# Shaping an antibody against a GNAT family N-acetyltransferase

An arginine on a helix of the target, a GNAT family N-acetyltransferase, meets both chains of an antibody Fv. The site around it spans helices, strands and short loops.

Target: MQDEKIIELTTERQWIAAFPVMNQLRTELSEEHYLSLLHEMRKEGYQLFALFAGETIVSLAGVSLRYNFYNKKHVFVYDLITDADQRSHGYGEKLLQYIHQWGKENGAELVALESGLQRKGAHRFYKEKLDYEITSYSFRKKL

Starting design: VH: QITLKESGPTLVKPTQTLTLTCTFSGFSFSTSNALVSWIRQPPGKALEWLALISSGGGEYNNPSLKSRLTVTKDTSKNQVVLTMTNMDPVDTATYYCAREVPYVGTDYWGQGTLVTVSS VL: DIQMTQSPSSLSTSVGDRVTITCRASQGVSNNVAWYQQKPGKAPKLLIYEASKLASGVASRFSGSGSGTDFTFTISSLQPEDVATYFCQQYYKIPSTFGQGTKLEIK

Computed backbone of the complex, before any changes:
Amino acid sequence: MQDEKIIELTTERQWIAAFPVMNQLRTELSEEHYLSLLHEMRKEGYQLFALFAGETIVSLAGVSLRYNFYNKKHVFVYDLITDADQRSHGYGEKLLQYIHQWGKENGAELVALESGLQRKGAHRFYKEKLDYEITSYSFRKKL
Amino acid sequence: QITLKESGPTLVKPTQTLTLTCTFSGFSFSTSNALVSWIRQPPGKALEWLALISSGGGEYNNPSLKSRLTVTKDTSKNQVVLTMTNMDPVDTATYYCAREVPYVGTDYWGQGTLVTVSS
Amino acid sequence: DIQMTQSPSSLSTSVGDRVTITCRASQGVSNNVAWYQQKPGKAPKLLIYEASKLASGVASRFSGSGSGTDFTFTISSLQPEDVATYFCQQYYKIPSTFGQGTKLEIK
């Protein structure tokens, strides 16, 4: 595919079009709940980027610029998914590399993400192909 | 080549239900993230958006007509069907189906079909 | 619903003239405005999307600008084939809404 574009999705129609791909990552999320949460997340700076091959969404990255004391200004990647039918074309890598450059252009000092413990392939991808470091555990407690 | 075509009755009596079918080619819900919309235009008046349906199956209707509208799709046939209940003479309009893509908007329109509602 | 108020409702001018049509949204729509040309008996044709981007195959004499609530559509030098009705559309929020149209004629 030679006609590739990365575009931020900013309208409800665009988010609706993206849901089938996002739902592959967030399989228990209904479309209604996805749109509801997306509206809330955007109030906090969430931005959803899509890589298109022609007119088809092949990969999504949901990110936000964050500040905290240990990463300072950084990009946090909440969601990264490549459409199952479009894997093995390097689309996830291309989109994440775009996010790295986008973060640099916006003054971010690093890019951070979390990956589920069971996602061994994703861990190898981040560490071995993209030079991410594993730095900490993520702990959660249900309230 | 992307095309869309509306089909269905051109004359409907008041209170009847209108069913229109949009048949399209050159794209499909299985190979794209397109949306298909229904839009109408009463003679000499502005366009009014009615509804859309997505490749994921989400249906969204204009709130002013919500109780009267249903939109369904048949992905294997490249068809979208609009059903509109309780037709009234004020619903006389040309009905269009149209393709929407996430970054360009509504880029392809059917030729339209005039539906007249009268006794 | 977001109302799109279009001005003027009609316009008569000469070949070669600059044409300007405006559209105002009742609330902010970012740059998610499109402009369409519609000739009698035909479906609308997309000319401009994202307020200022030309659709594929559209002549460069057509342009658009604006963001937020105020949008402008311009034909830099009117041609005989540009006689039509022009509509703006917001597609920022569902339901999508259209301006009432501007009928353009040549003197």
């Amino acid at each position: 595919m030679q006609d590739e574009k990365i575009i931020e999705l900013t309208t409800e129609r665009q988010w609706i079009a993206a849901f089938p791909v996002m739902n592959q990552l967030r399989t228990e999320l209904s479309e209604e709940h996805y749109l509801s949460l997306l509206h809330e997340m955007r109030k906090e700076g969430y931005q959803l980027f899509a890589l298109f091959a022609g007119e088809t969404i092949v990969s999504l990255a949901g990110v936000s610029l964050r500040y905290n004391f240990y990463n300072k200004k950084h990009v946090f990647v909440y969601d990264l998914i490549t459409d199952a039918d479009q894997r093995s074309h390097g689309y996830g890598e291309k989109l994440l590399q775009y996010i790295h450059q986008w973060g640099k252009e916006n003054g971010a000092e690093l890019v951070a993400l979390e990956s589920g413990l069971q996602r061994k392939g994703a861990h190898r991808f981040y560490k071995e192909k993209l030079d991410y470091e594993i730095t900490s555990y993520s702990f959660r407690k249900k309230l | 080549q992307i095309t869309l075509k509306e089909s269905g009755p051109t004359l409907v009596k008041p209170t009847q239900t209108l069913t229109l079918t949009c048949t399209f080619s050159g794209f499909s819900f299985s190979t794209s993230n397109a949306l298909v919309s229904w839009i109408r235009q009463p003679p000499g008046k502005a366009l009014e958006w009615l509804a859309l349906i997505s490749s994921g199956g989400g249906e969204y209707n204009n709130p002013s007509l919500k109780s009267r509208l249903t939109v369904t799709k048949d992905t294997s046939k490249n068809q979208v069907v609009l059903t509109m209940t309780n037709m009234d003479p004020v619903d006389t309009a040309t009905y269009y189906c149209a393709r929407e893509v996430p970054y360009v908007g509504t880029d392809y329109w059917g030729q339209g079909t005039l539906v007249t509602v009268s006794s | 619903d977001i109302q799109m108020t279009q001005s003027p409702s009609s316009l008569s001018t000469s070949v070669g003239d600059r044409v300007t049509i405006t559209c105002r949204a009742s609330q902010g729509v970012s740059n998610n405005v499109a402009w369409y040309q519609q000739k009698p008996g035909k479906a609308p044709k997309l000319l401009i999307y994202e307020a200022s981007k030309l659709a594929s195959g559209v002549a460069s004499r057509f342009s658009g600008s604006g963001s937020g609530t105020d949008f402008t559509f311009t034909i830099s030098s009117l041609q005989p084939e540009d006689v039509a009705t022009y509509f703006c559309q917001q597609y920022y929020k569902i339901p999508s809404t259209f301006g009432q149209g501007t009928k353009l004629e040549i003197k």

All structures and binding outcomes here are computed, not measured. Numbering runs sequentially along each chain, without an antibody numbering scheme. Each candidate is compared with the template, the best design so far.

## Candidate 1

Problem: Does heavy Y60V improve the fit to the target?

Solution: No, predicted binding worsens. In CDR-H2, the tyrosine lies against target I16, E31 and L35 and hydrogen-bonds to E31. The variant cannot be placed reliably, but valine probably lacks the reach for these contacts and has no hydroxyl.

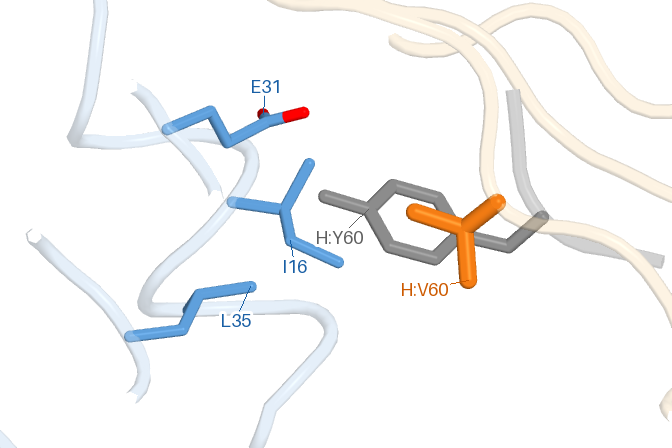
Heavy Y60V near target I16, E31 and L35, with the old side chain gray, the new orange and target residues blue. In every panel, a dashed line is a polar contact in that particular model; some don't hold up in repeat predictions, and the text doesn't count them.

## Candidate 2

Problem: Do heavy S54D and P102L make the antibody bind better?

Solution: No, it is predicted to bind far worse. The CDR-H2 serine grazes target I16 and E31, while the CDR-H3 proline nestles against target Q14, A17 and F52, its backbone hydrogen-bonding to Q14. No dependable structure emerges. Aspartate may repel E31, or losing proline may loosen the loop.

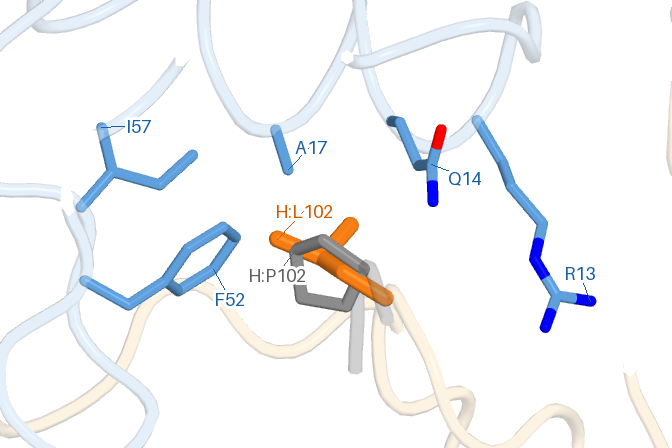
Heavy P102L with target R13, Q14, A17, F52 and I57.

## Candidate 3

Problem: Heavy S54L with light K93N beats the template. Agree or disagree?

Solution: Disagree; modelled binding is far weaker. The serine's contacts are marginal, and the CDR-L3 lysine only brushes target E12. Those contacts do not explain the loss, and the new arrangement is uncertain. Both candidates that enlarge heavy S54 fare badly, hinting at limited room, though neither isolates it.

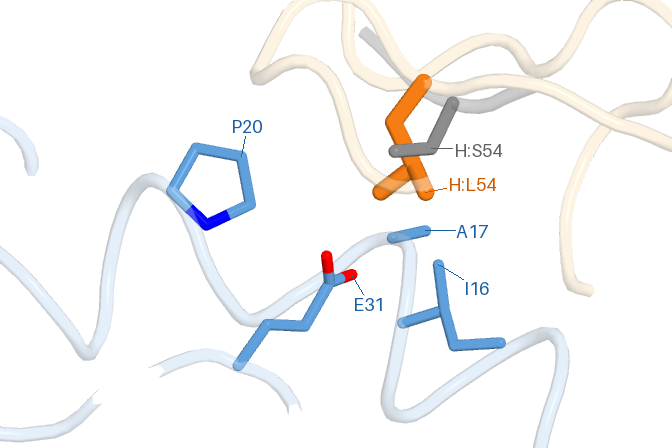
Heavy S54L with target I16, A17, P20 and E31.

## Candidate 4

Problem: Do light Y91F and I94V improve complementarity?

Solution: No, computed binding worsens. In CDR-L3, phenylalanine settles against target R13, where tyrosine only skimmed T11 and R13. Valine keeps the backbone hydrogen bond to target E12 but loses isoleucine's contact with R13. Light Y92 gains a backbone bond to E12. The lost packing may outweigh these gains, but the changes cannot be separated.

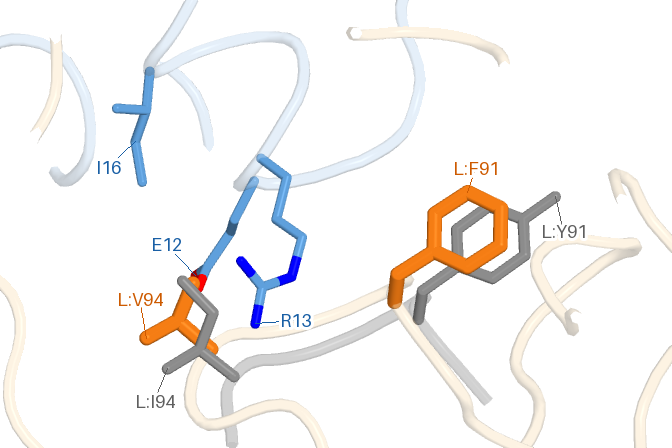
Light I94V and Y91F with target E12, R13 and I16.

## Candidate 5

Problem: Does heavy L52G help the antibody bind?

Solution: No, it is expected to bind worse. This CDR-H2 leucine rests against target R13. The variant's placement is unresolved, but glycine plausibly removes support for the arginine and makes the backbone more flexible.

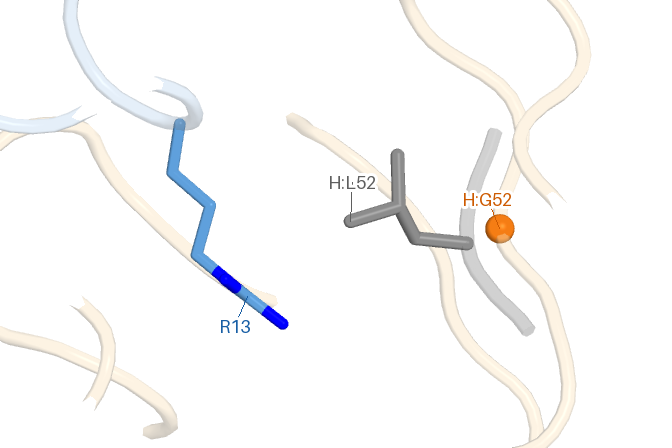
Heavy L52G beside target R13.

## Candidate 6

Problem: Heavy L35Q with Y103T makes a better binder. Agree or disagree?

Solution: Disagree; predicted binding is about equal. In CDR-H1, glutamine trades leucine's packing against target R13 for a hydrogen bond to its backbone. In CDR-H3, tyrosine touches target I7 and F52 and hydrogen-bonds to the G54 backbone, whereas threonine touches K5 and F52. The changes may each be neutral or may cancel.

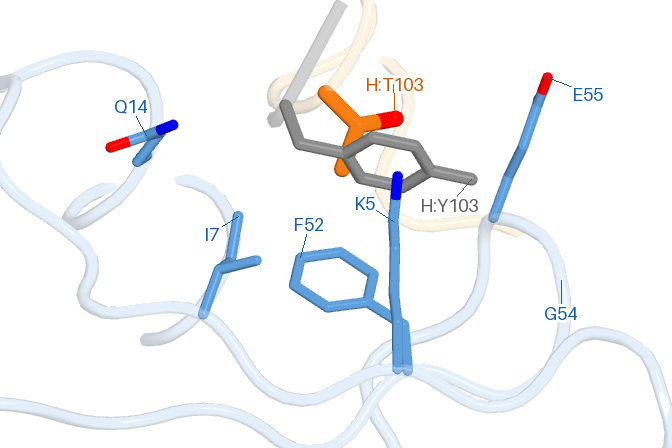
Heavy Y103T with target K5, I7, F52 and G54.

## Candidate 7

Problem: Does heavy Y103L improve the interface?

Solution: Yes, modelled binding improves, and this becomes the template. Leucine keeps the contacts with target I7 and F52 while giving up the hydrogen bond to G54. These hydrophobic strand residues seem to suit a compact aliphatic side chain better than a ring.

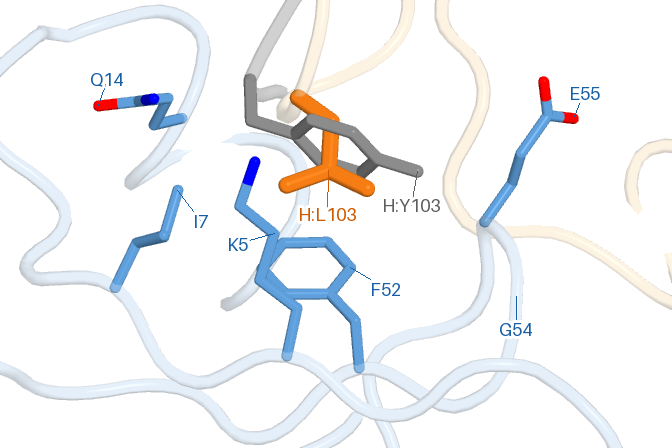
Heavy Y103L with target I7, F52 and G54.

## Candidate 8

Problem: Does heavy L35V strengthen binding?

Solution: No, predicted binding falls. In the current template, this leucine leans on target I16, while valine scarcely reaches I16 and A17. Both are hydrophobic, so length is the likely issue, consistent with the longer glutamine being tolerated in candidate 6.

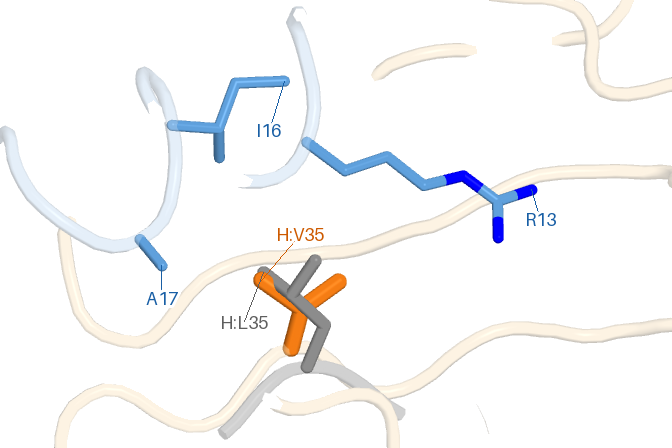
Heavy L35V with target R13, I16 and A17.

## Candidate 9

Problem: Light Y91E outperforms the template. Agree or disagree?

Solution: Agree, it is predicted to bind better and is carried forward. The template's tyrosine lies against target R13. Glutamate preserves that contact and adds a salt bridge, the likely source of the gain. Heavy P102 also picks up contacts with target Q14 and I57, and light Y92 forms a backbone hydrogen bond with target E12.

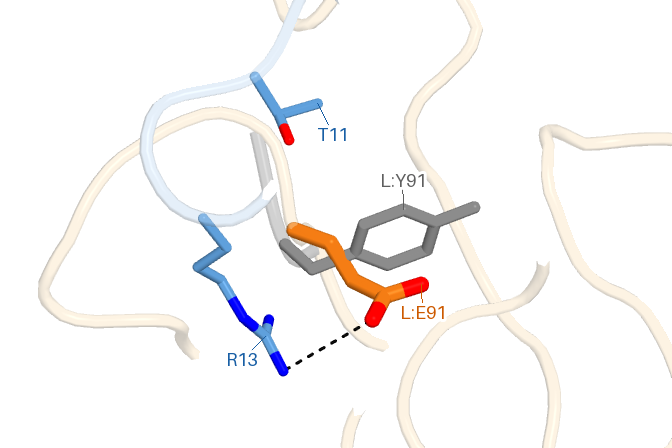
Light Y91E with target T11 and R13.

## Candidate 10

Problem: Does heavy E100R improve complementarity?

Solution: No, computed binding is far worse. This CDR-H3 glutamate forms a salt bridge with target R13. Arginine still touches R13 but puts positive charges side by side, so repulsion probably dominates. Among other shifts, light I94 loses contact with R13, and heavy P102 with target Q14.

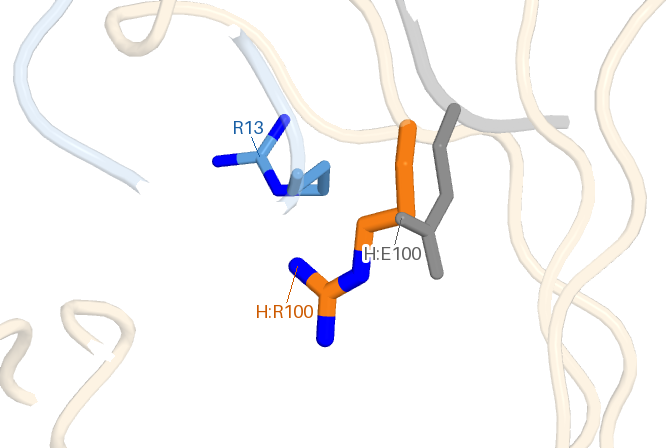
Heavy E100R beside target R13.

## Candidate 11

Problem: Does heavy L103I make the antibody bind better?

Solution: No, predicted binding stays about the same, and leucine remains. Isoleucine keeps contact with target F52 and exchanges I7 for K5 and E55. Similar size and hydrophobicity apparently matter more here than where the side chain branches.

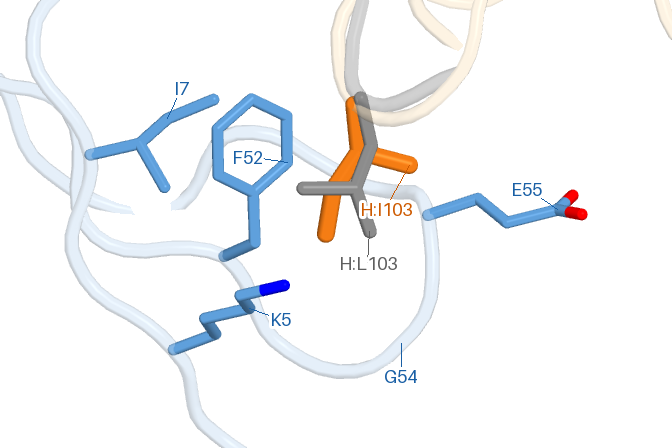
Heavy L103I with target K5, I7, F52 and E55.

## Candidate 12

Problem: Heavy L103W binds better than the template. Agree or disagree?

Solution: Disagree; modelled binding weakens. Tryptophan leaves target I7 and touches K5, F52 and E55, as isoleucine does, so those partners alone do not explain the result. Its bulk may shift the loop: heavy P102 loses target I57, although heavy T31 and L35 gain contacts.

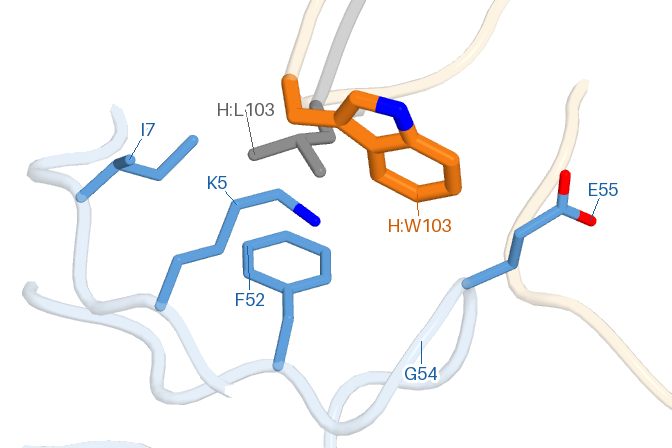
Heavy L103W with target K5, I7, F52 and E55.

## Candidate 13

Problem: Do light N32Y and K93R improve the fit?

Solution: Yes, predicted binding improves, and both enter the template. In CDR-L1, tyrosine retains asparagine's contact with target T11 and adds a hydrogen bond to T10. Where lysine hardly met target E12, arginine lies along E12, W15 and H39 and hydrogen-bonds to the T10 backbone. These gains seem to outweigh its nearness to positively charged target R42 and heavy P102's lost packing against target Q14 and I57. Neither change can be credited alone.

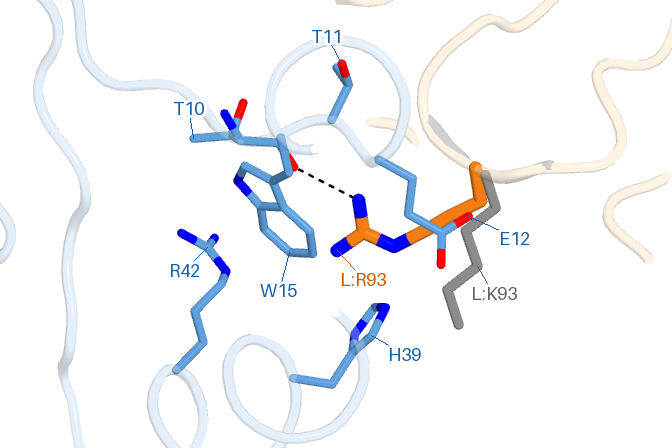
Light K93R with target T10, E12, W15, H39 and R42.

## Candidate 14

Problem: Does heavy E100G tighten binding?

Solution: No, computed binding is about level, so glutamate stays. Glycine gives up the salt bridge and makes only faint contact with target R13, while heavy L35 loses target A17. Light E91 may supply enough countercharge, which would explain why removing this charge is tolerated while reversing it is costly.

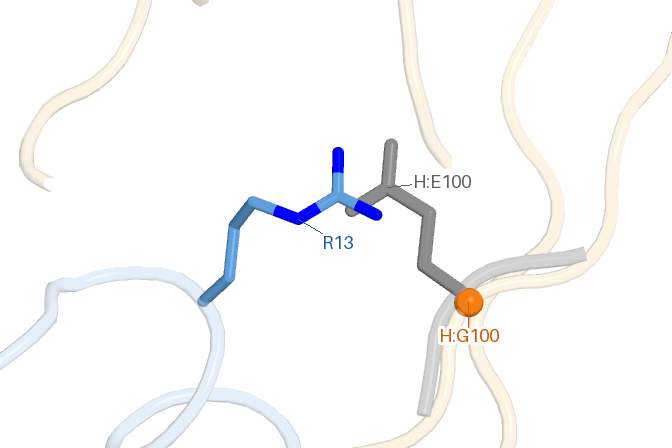
Heavy E100G beside target R13.

## Candidate 15

Problem: Light Q89D makes a better binder. Agree or disagree?

Solution: Disagree; predicted binding is about equal, and the template stands. Neither residue at this CDR-L3 position touches the target consistently. Around target R13, heavy L52 gains packing and light S96 a hydrogen bond, while light E91 loses its salt bridge. These indirect effects may offset one another.

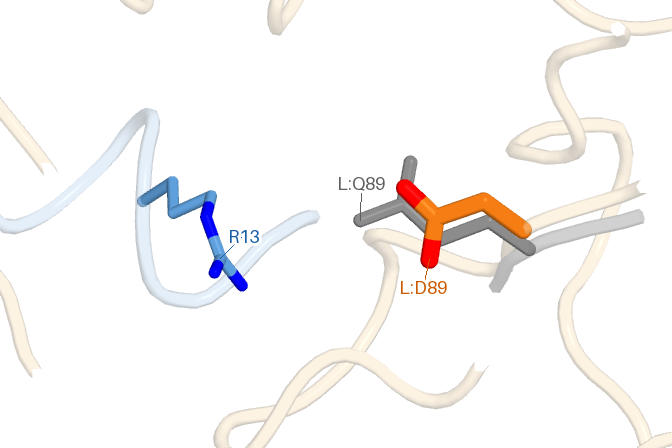
Light Q89D with target R13.

## The resulting design

Candidate 13 is the overall best, carrying heavy Y103L and light N32Y, Y91E and K93R. It is predicted to bind far better than the starting design, with a confidently modelled interface.

Final design: VH: QITLKESGPTLVKPTQTLTLTCTFSGFSFSTSNALVSWIRQPPGKALEWLALISSGGGEYNNPSLKSRLTVTKDTSKNQVVLTMTNMDPVDTATYYCAREVPLVGTDYWGQGTLVTVSS VL: DIQMTQSPSSLSTSVGDRVTITCRASQGVSNYVAWYQQKPGKAPKLLIYEASKLASGVASRFSGSGSGTDFTFTISSLQPEDVATYFCQQEYRIPSTFGQGTKLEIK

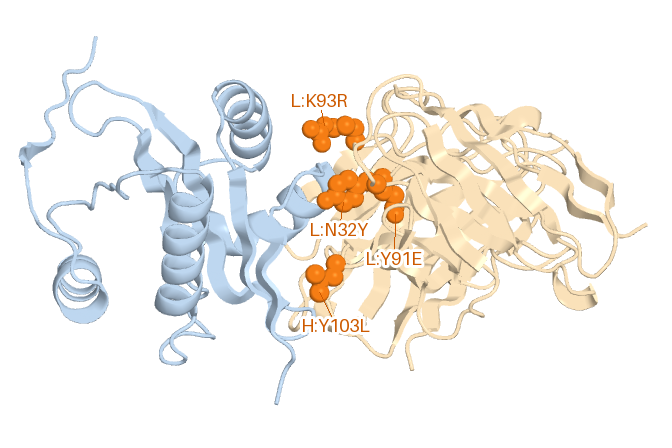
The final complex, with the target pale blue, the antibody pale orange and side chains that differ from the start as orange spheres.

## What does this target want?

The predictions favor negative charge and close packing around target R13: glutamate at light 91, with leucine retained at heavy 52. The salt bridge from heavy E100 appears dispensable in that setting.

They favor leucine or isoleucine at heavy 103 against target F52, leucine's reach at heavy 35 toward target I16, and tyrosine at heavy 60 for packing and a hydrogen bond to target E31. As a pair, light Y32 and R93 offer large, hydrogen-bonding side chains that suit the surface around target T10.

They disfavor positive charge at heavy 100, bulky rings at heavy 103, and shortening heavy 35, 52 or 60. Heavy S54, heavy P102 and light I94 also seem worth keeping, though that evidence comes only from paired changes.